# Editing a nanobody against a histidine phosphatase family protein

The target was a histidine phosphatase family protein: MLTATEFYFLRHGETDWNLQGRAQGQTDVPLNDRGRAQARAAQSLTKHLPITRICSSPLSRALETAEILQEALGCSLEVIEELRECSWGVCEGGSKGDWFQDWKSSLSNPVGAEPYEAFLKRALQGLNKALTYPGPVLIVAHGGVYWSVQKHAALGAEFDLPNTVPVRHEPPREGFPWWQASELDGYPRECNGIEQ

The starting nanobody, numbered sequentially rather than by an antibody scheme, was: QVQLVESGGGLVQAGGSLRLSCAASGIISRINARGWYRQAPGKERELVAGILVKGDSPYYADSVKGRFTISRDNAKNTVYLQMNSLKPEDTAVYYCAAIQFRLNLKIYWGQGTQVTVSS

Nothing here was measured; every structure and outcome is a computed prediction.

Round 1. The predicted binding call for Gly50 to Arg was a large loss. In the binder's CDR2, glycine had only grazed target Trp178, and with arginine the complex could not be modelled reliably. There may have been no room for a long, charged side chain, and Gly50 stayed.

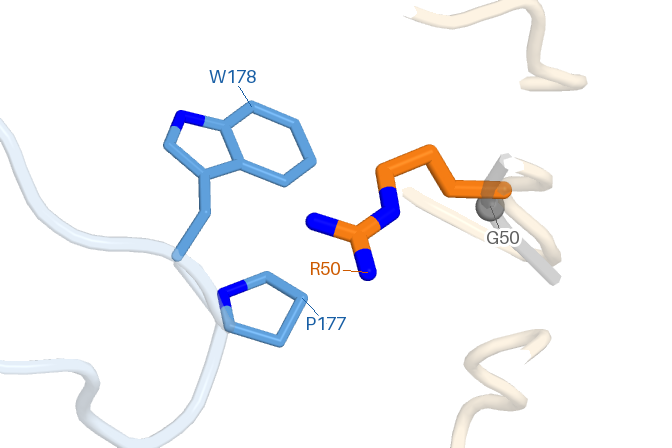
Gly50 to Arg near target Pro177 and Trp178, with the old residue gray, the new one orange and the target's residues blue. In every panel, a dashed line is a polar contact in that particular model; a bond that most other predictions lack is treated as absent in the text.

Round 2. The thing to know about Ser29 to Tyr, Ala33 to Val and Tyr59 to His is that together they weakened the predicted interaction. In CDR1, position 29 still made no stable contact and position 33 still rested on target Trp178, while position 59 in CDR2 stayed against target Pro177. These unchanged contacts did not explain the loss, and the edits were dropped.

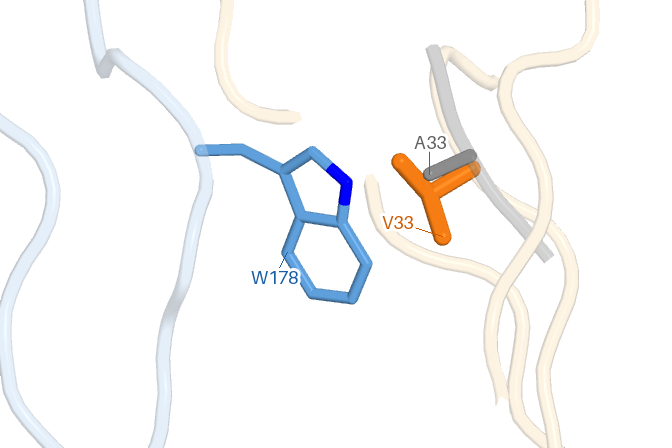
Ala33 to Val beside target Trp178.

Round 3. For Arg102 to Lys in CDR3, the computed result was a loss relative to the best design so far. Arginine had lain against target Phe159 and formed a salt bridge with target Glu183. Lysine kept neither contact, merely brushing target Leu155 and Ala181 as the binder shifted. A positive charge alone was apparently not enough, so arginine stayed.

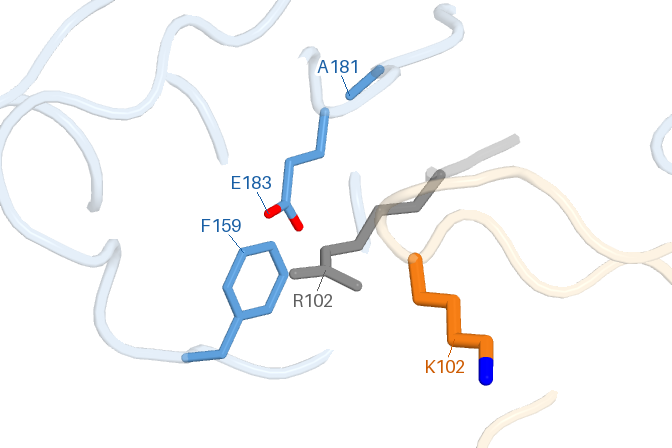
Arg102 to Lys with target Phe159, Ala181 and Glu183.

Round 4. The variant with Ser29 to Gln, Asn32 to Lys and Tyr108 to Phe, modelled with the target, seemed a much weaker binder and was discarded. Asn32 in CDR1 had hydrogen-bonded to the backbone of target Leu155, whereas lysine leaned on target Gly156. The other two positions had no lasting contact before or after. The lost bond may have mattered, but its effect was not isolated.

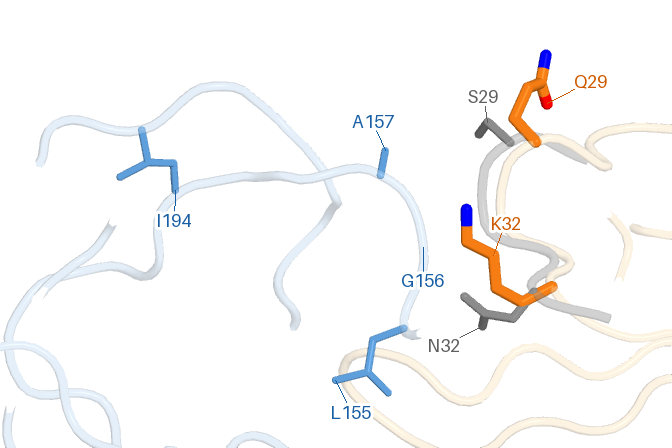
Asn32 to Lys and Ser29 to Gln with target Leu155, Gly156, Ala157 and Ile194.

Round 5. Swapping Ile99 to Pro and Tyr108 to Arg, both in CDR3, left a far weaker predicted binder. Ile99 had sat against target Phe176 and Trp178, while Tyr108 had no stable partner. The variant could not be placed with confidence and was dropped. Proline may have cost hydrophobic contact or distorted the backbone, though arginine could also have contributed.

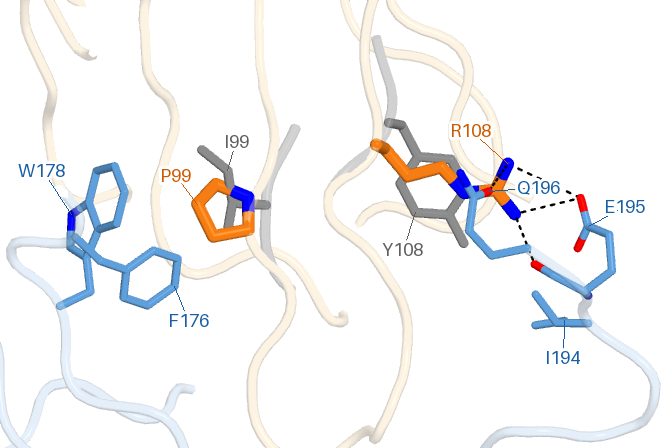
Ile99 to Pro and Tyr108 to Arg with target Phe176, Trp178 and Ile194 through Gln196.

Round 6. After Ile27 to Val, Asn32 to His and Tyr59 to Lys, the nanobody was predicted to bind about as before. Position 27 in CDR1 remained unengaged, His32 lost the hydrogen bond to target Leu155, and Lys59 still met target Pro177. Binder Tyr37 and Leu47 gained contacts with target Gly175, while binder Leu47 and Leu52 let go of target Trp178 and Ala154, respectively. Gains and losses perhaps cancelled, and the edits were not kept.

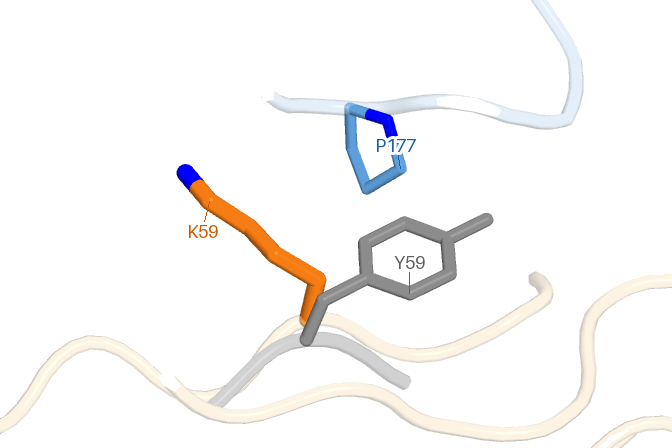
Tyr59 to Lys beside target Pro177.

Round 7. The predicted call for Arg30 to Gly was essentially no change. Neither residue at this CDR1 position held on to the target, which probably explains why removing a whole side chain mattered so little. The starting sequence remained the best design so far.

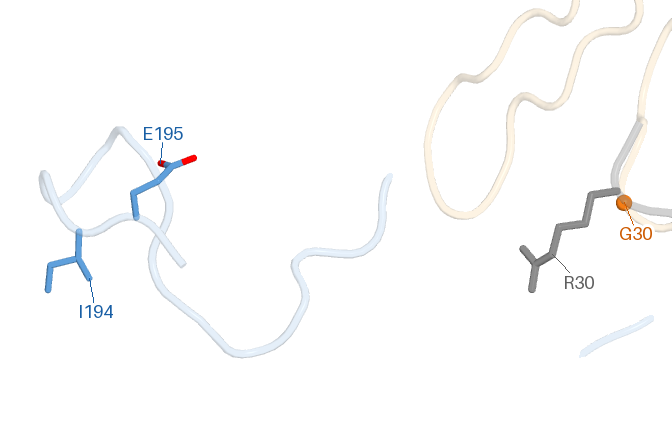
Arg30 to Gly with target Ile194 and Glu195.

Round 8. Together, Ser29 to Ala and Ile99 to Leu greatly weakened the predicted interaction and were rejected. No dependable binding arrangement emerged. Since Ser29 had made no stable contact, the likelier cause was leucine, whose different branching may have fitted poorly against target Phe176 and Trp178.

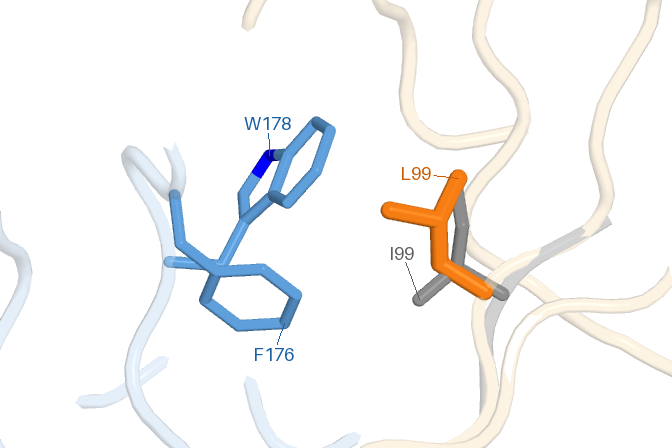
Ile99 to Leu, with the variant laid onto the earlier design's pose, beside target Phe176 and Trp178.

Round 9. For Ile99 to Tyr with Arg102 to Lys, computed binding fell far below the best design so far. The variant had no trustworthy placement from which to read new contacts, and it was set aside. Lysine alone had done less harm in round 3, suggesting that a bulky tyrosine at binder position 99 added to the damage.

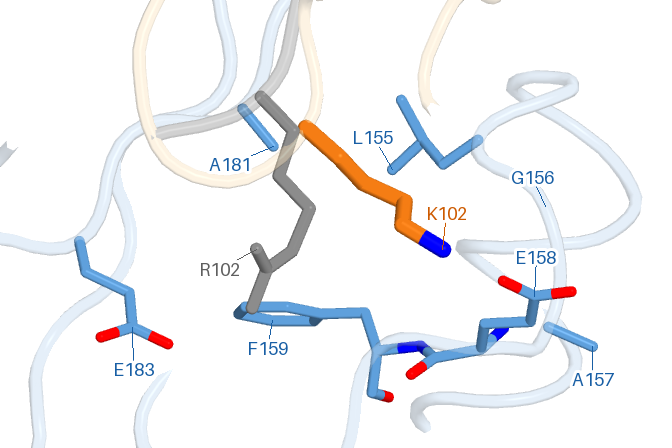
Arg102 to Lys with target Leu155 through Phe159, Ala181 and Glu183.

Round 10. Modelled with the target, the variant carrying Lys54 to Val and Arg102 to Tyr seemed a stronger binder. Position 102 gave up its salt bridge with target Glu183, and the new ring settled against target Tyr146, Leu155, Phe159 and Ala181. That largely hydrophobic patch plausibly suited an aromatic side chain. Position 54 in CDR2 had no stable contact either way, although it could have contributed indirectly. Both edits were carried forward.

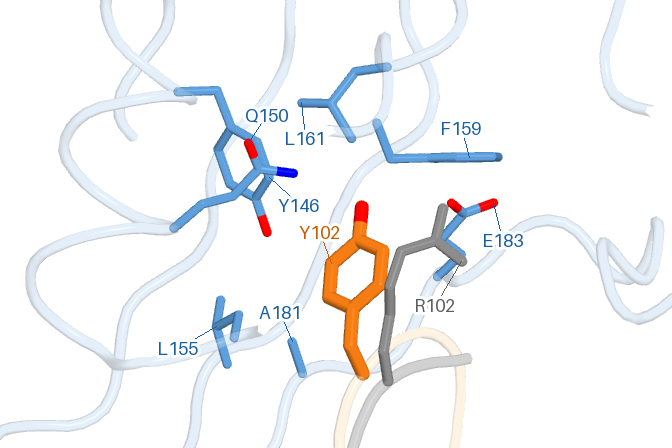
Arg102 to Tyr among target residues including Tyr146, Leu155, Phe159, Ala181 and Glu183.

Round 11. Swapping Asn32 to Val and Leu52 to Trp left a much weaker predicted binder, and neither edit was kept. The modelled complex was too uncertain to interpret. Valine's side chain could not replace asparagine's hydrogen bond to target Leu155, and tryptophan may have been too large where CDR2's Leu52 had met target Ala154 and Trp178.

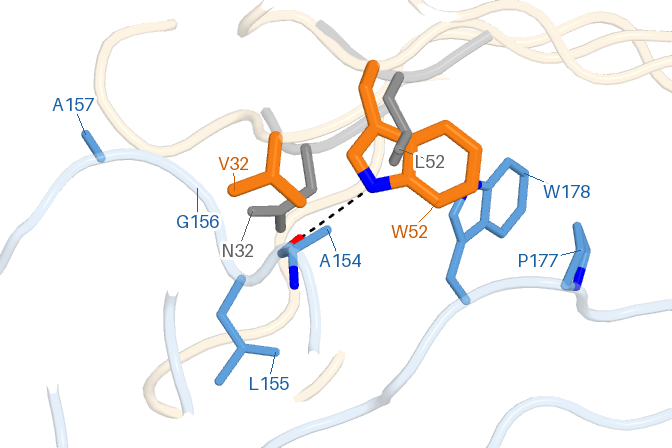
Leu52 to Trp and Asn32 to Val with target Ala154 through Ala157, Pro177 and Trp178.

Round 12. After Tyr102 to Phe, the nanobody was predicted to bind tighter, and the edit was kept. The ring retained target Tyr146, Leu155, Phe159 and Ala181 as partners. Next door, binder Leu103 gained contact with target Phe159 and lost a backbone hydrogen bond with target Glu183. Only a hydroxyl had been removed, suggesting that this patch preferred a fully nonpolar ring.

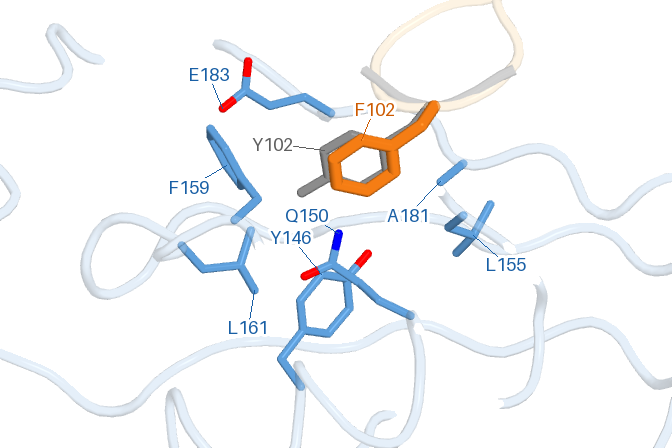
Tyr102 to Phe among target residues including Tyr146, Leu155, Phe159 and Ala181.

Round 13. The predicted call for Arg34 to Met, Gly55 to Asn and Ile107 to Phe was a gain. In CDR3, Phe107 reached target Phe176, where isoleucine had made no lasting contact, and binder Val54 now met target Ala154. Positions 34 in CDR1 and 55 in CDR2 stayed unengaged. The new aromatic pairing was a plausible cause, but the edits were tested only together. All three were carried forward.

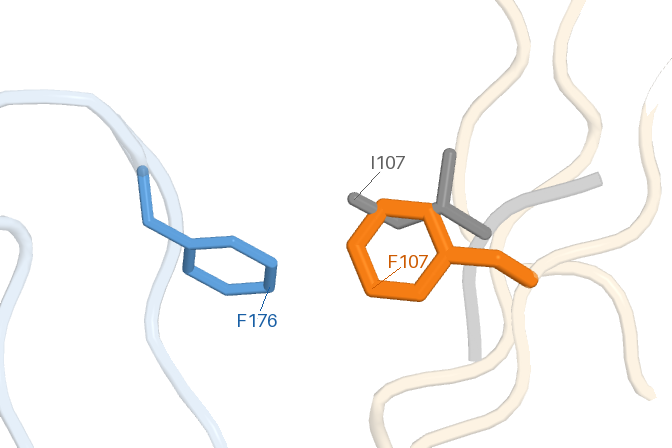
Ile107 to Phe beside target Phe176.

Round 14. The thing to know about Phe102 to Tyr, Leu103 to Ile and Leu105 to Trp is that this CDR3 set sharply weakened the predicted interaction. Tyr102 hydrogen-bonded to target Glu183 but left target Tyr146, Gln150 and Leu155. Ile103 added a backbone bond to the same glutamate but lost target Phe159 and Val167, while Trp105 kept leucine's partners, target Phe176 and Gln180. Extra hydrogen bonds apparently did not repay the lost packing, and the set was dropped.

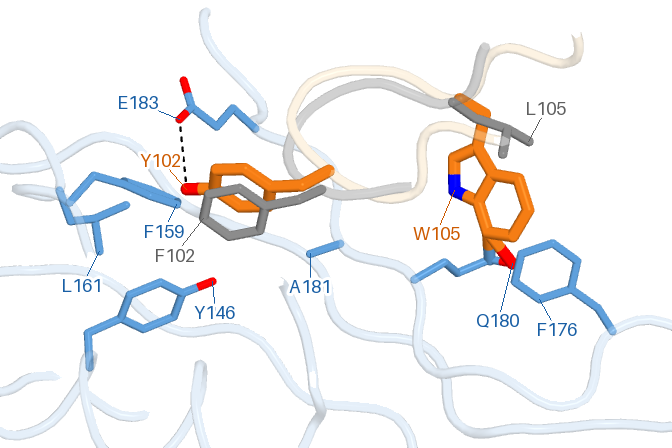
Phe102 to Tyr and Leu105 to Trp with target residues including Tyr146, Phe159, Phe176, Gln180 and Glu183.

Round 15. For Phe101 to Asn and Asn104 to Ser in CDR3, the computed result was a large loss against the best design so far. Phe101 had spanned target Leu155, Phe176, Trp178 and Gln180. Asparagine kept only Phe176 among these, though it preserved the backbone bond with target Ala181 and added a hydrogen bond to the backbone of target Trp179. Position 104 was marginal either way, so losing the ring was the likelier cause. Neither edit was kept.

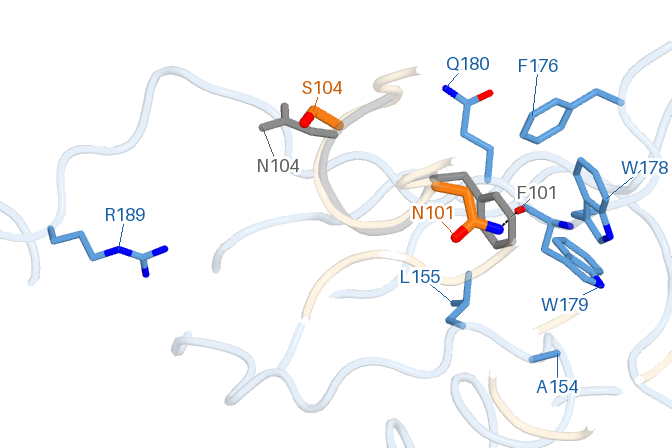
Phe101 to Asn and Asn104 to Ser with target residues including Leu155, Phe176, Trp178, Trp179 and Gln180.

Round 16. The variant with Tyr59 to Thr and Leu103 to Trp seemed a weaker binder when modelled, and was discarded. Thr59 touched target Trp178 as well as Pro177. Trp103 kept target Phe159 and Val167 and reached target Leu161, Val165, Glu183 and Arg189, but lost its backbone hydrogen bond with target Ala181. The larger ring may have pulled the backbones out of alignment.

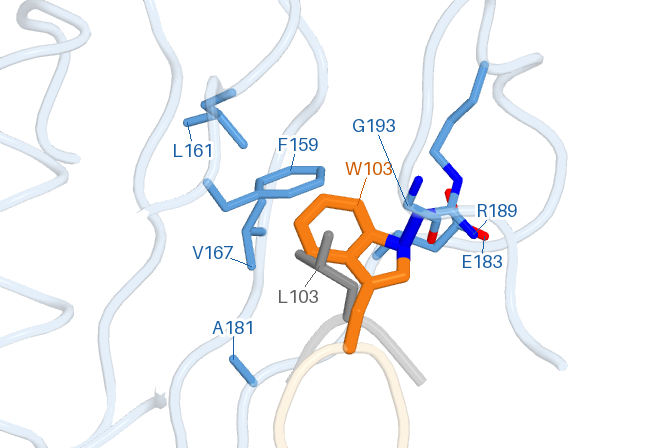
Leu103 to Trp with target residues including Phe159, Leu161, Val167, Ala181 and Arg189.

Round 17. Swapping Phe107 to Tyr left a roughly equal predicted binder. Tyrosine only skimmed target Phe176, and binder Ile99 also lost its contact with that residue. The contacts did not explain why this loosening cost so little. Phe107 stayed.

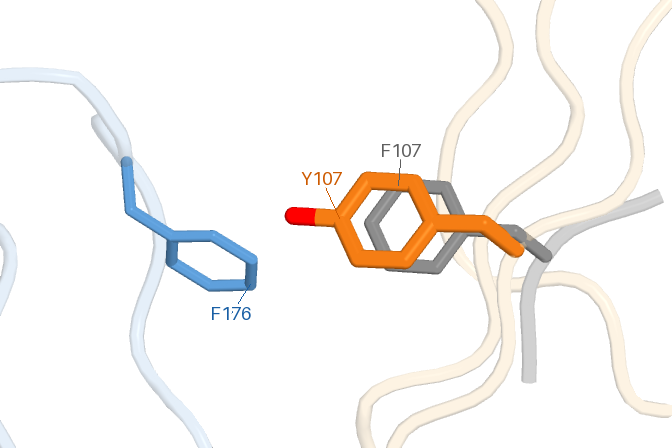
Phe107 to Tyr beside target Phe176.

Round 18. After Leu52 to Ile and Lys106 to Arg, the nanobody was expected to bind much as before. Ile52 kept target Trp178 and added target Ala154, while Arg106 in CDR3 brushed target Gly193, where lysine had no stable partner. These conservative edits seemed to be tolerated, but were not adopted.

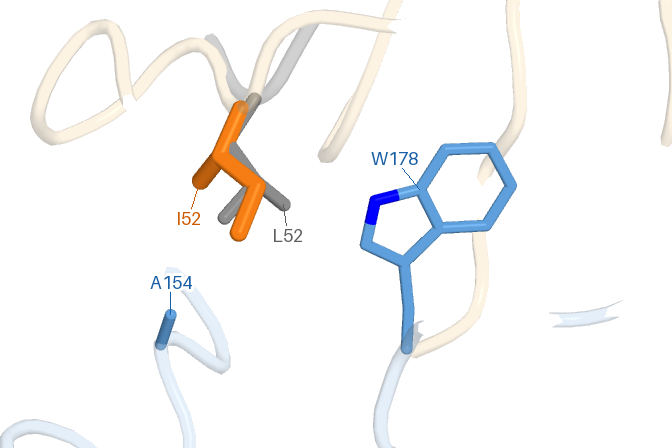
Leu52 to Ile with target Ala154 and Trp178.

The best design overall came from round 13 and was predicted to bind far better than the start. It carried Arg34 to Met, Lys54 to Val, Gly55 to Asn, Arg102 to Phe and Ile107 to Phe.

Its sequence was: QVQLVESGGGLVQAGGSLRLSCAASGIISRINAMGWYRQAPGKERELVAGILVVNDSPYYADSVKGRFTISRDNAKNTVYLQMNSLKPEDTAVYYCAAIQFFLNLKFYWGQGTQVTVSS

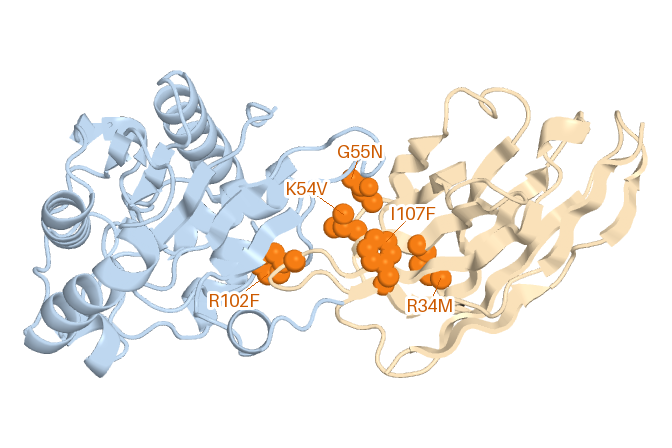
The whole final complex, with the target pale blue, the binder pale orange and side chains that differ from the start as orange spheres.

Against this target, the predictions favored hydrophobic coverage of two patches, mostly by CDR3. Around target Phe176, Pro177 and Trp178, that meant aromatic rings at binder positions 101 and 107 and aliphatic Ile99 and Leu105, supported by binder Ala33, Leu47, Leu52 and Tyr59. At the patch formed by target Tyr146, Leu155, Phe159 and Ala181, they favored phenylalanine at binder position 102, ahead of tyrosine and the positively charged residues tried. The favored design also tied the backbones of binder Phe101 and Leu103 to target Ala181, with that leucine lying against target Phe159 and Val167.

The predictions argued against arginine at binder position 50 and lysine at 102. Every variant that replaced binder Ile99, Phe101 or Leu103 also fared worse, although each carried other edits. More broadly, they discouraged trading hydrophobic packing for extra hydrogen bonds, or adding bulk at the expense of the backbone pairing with target Ala181.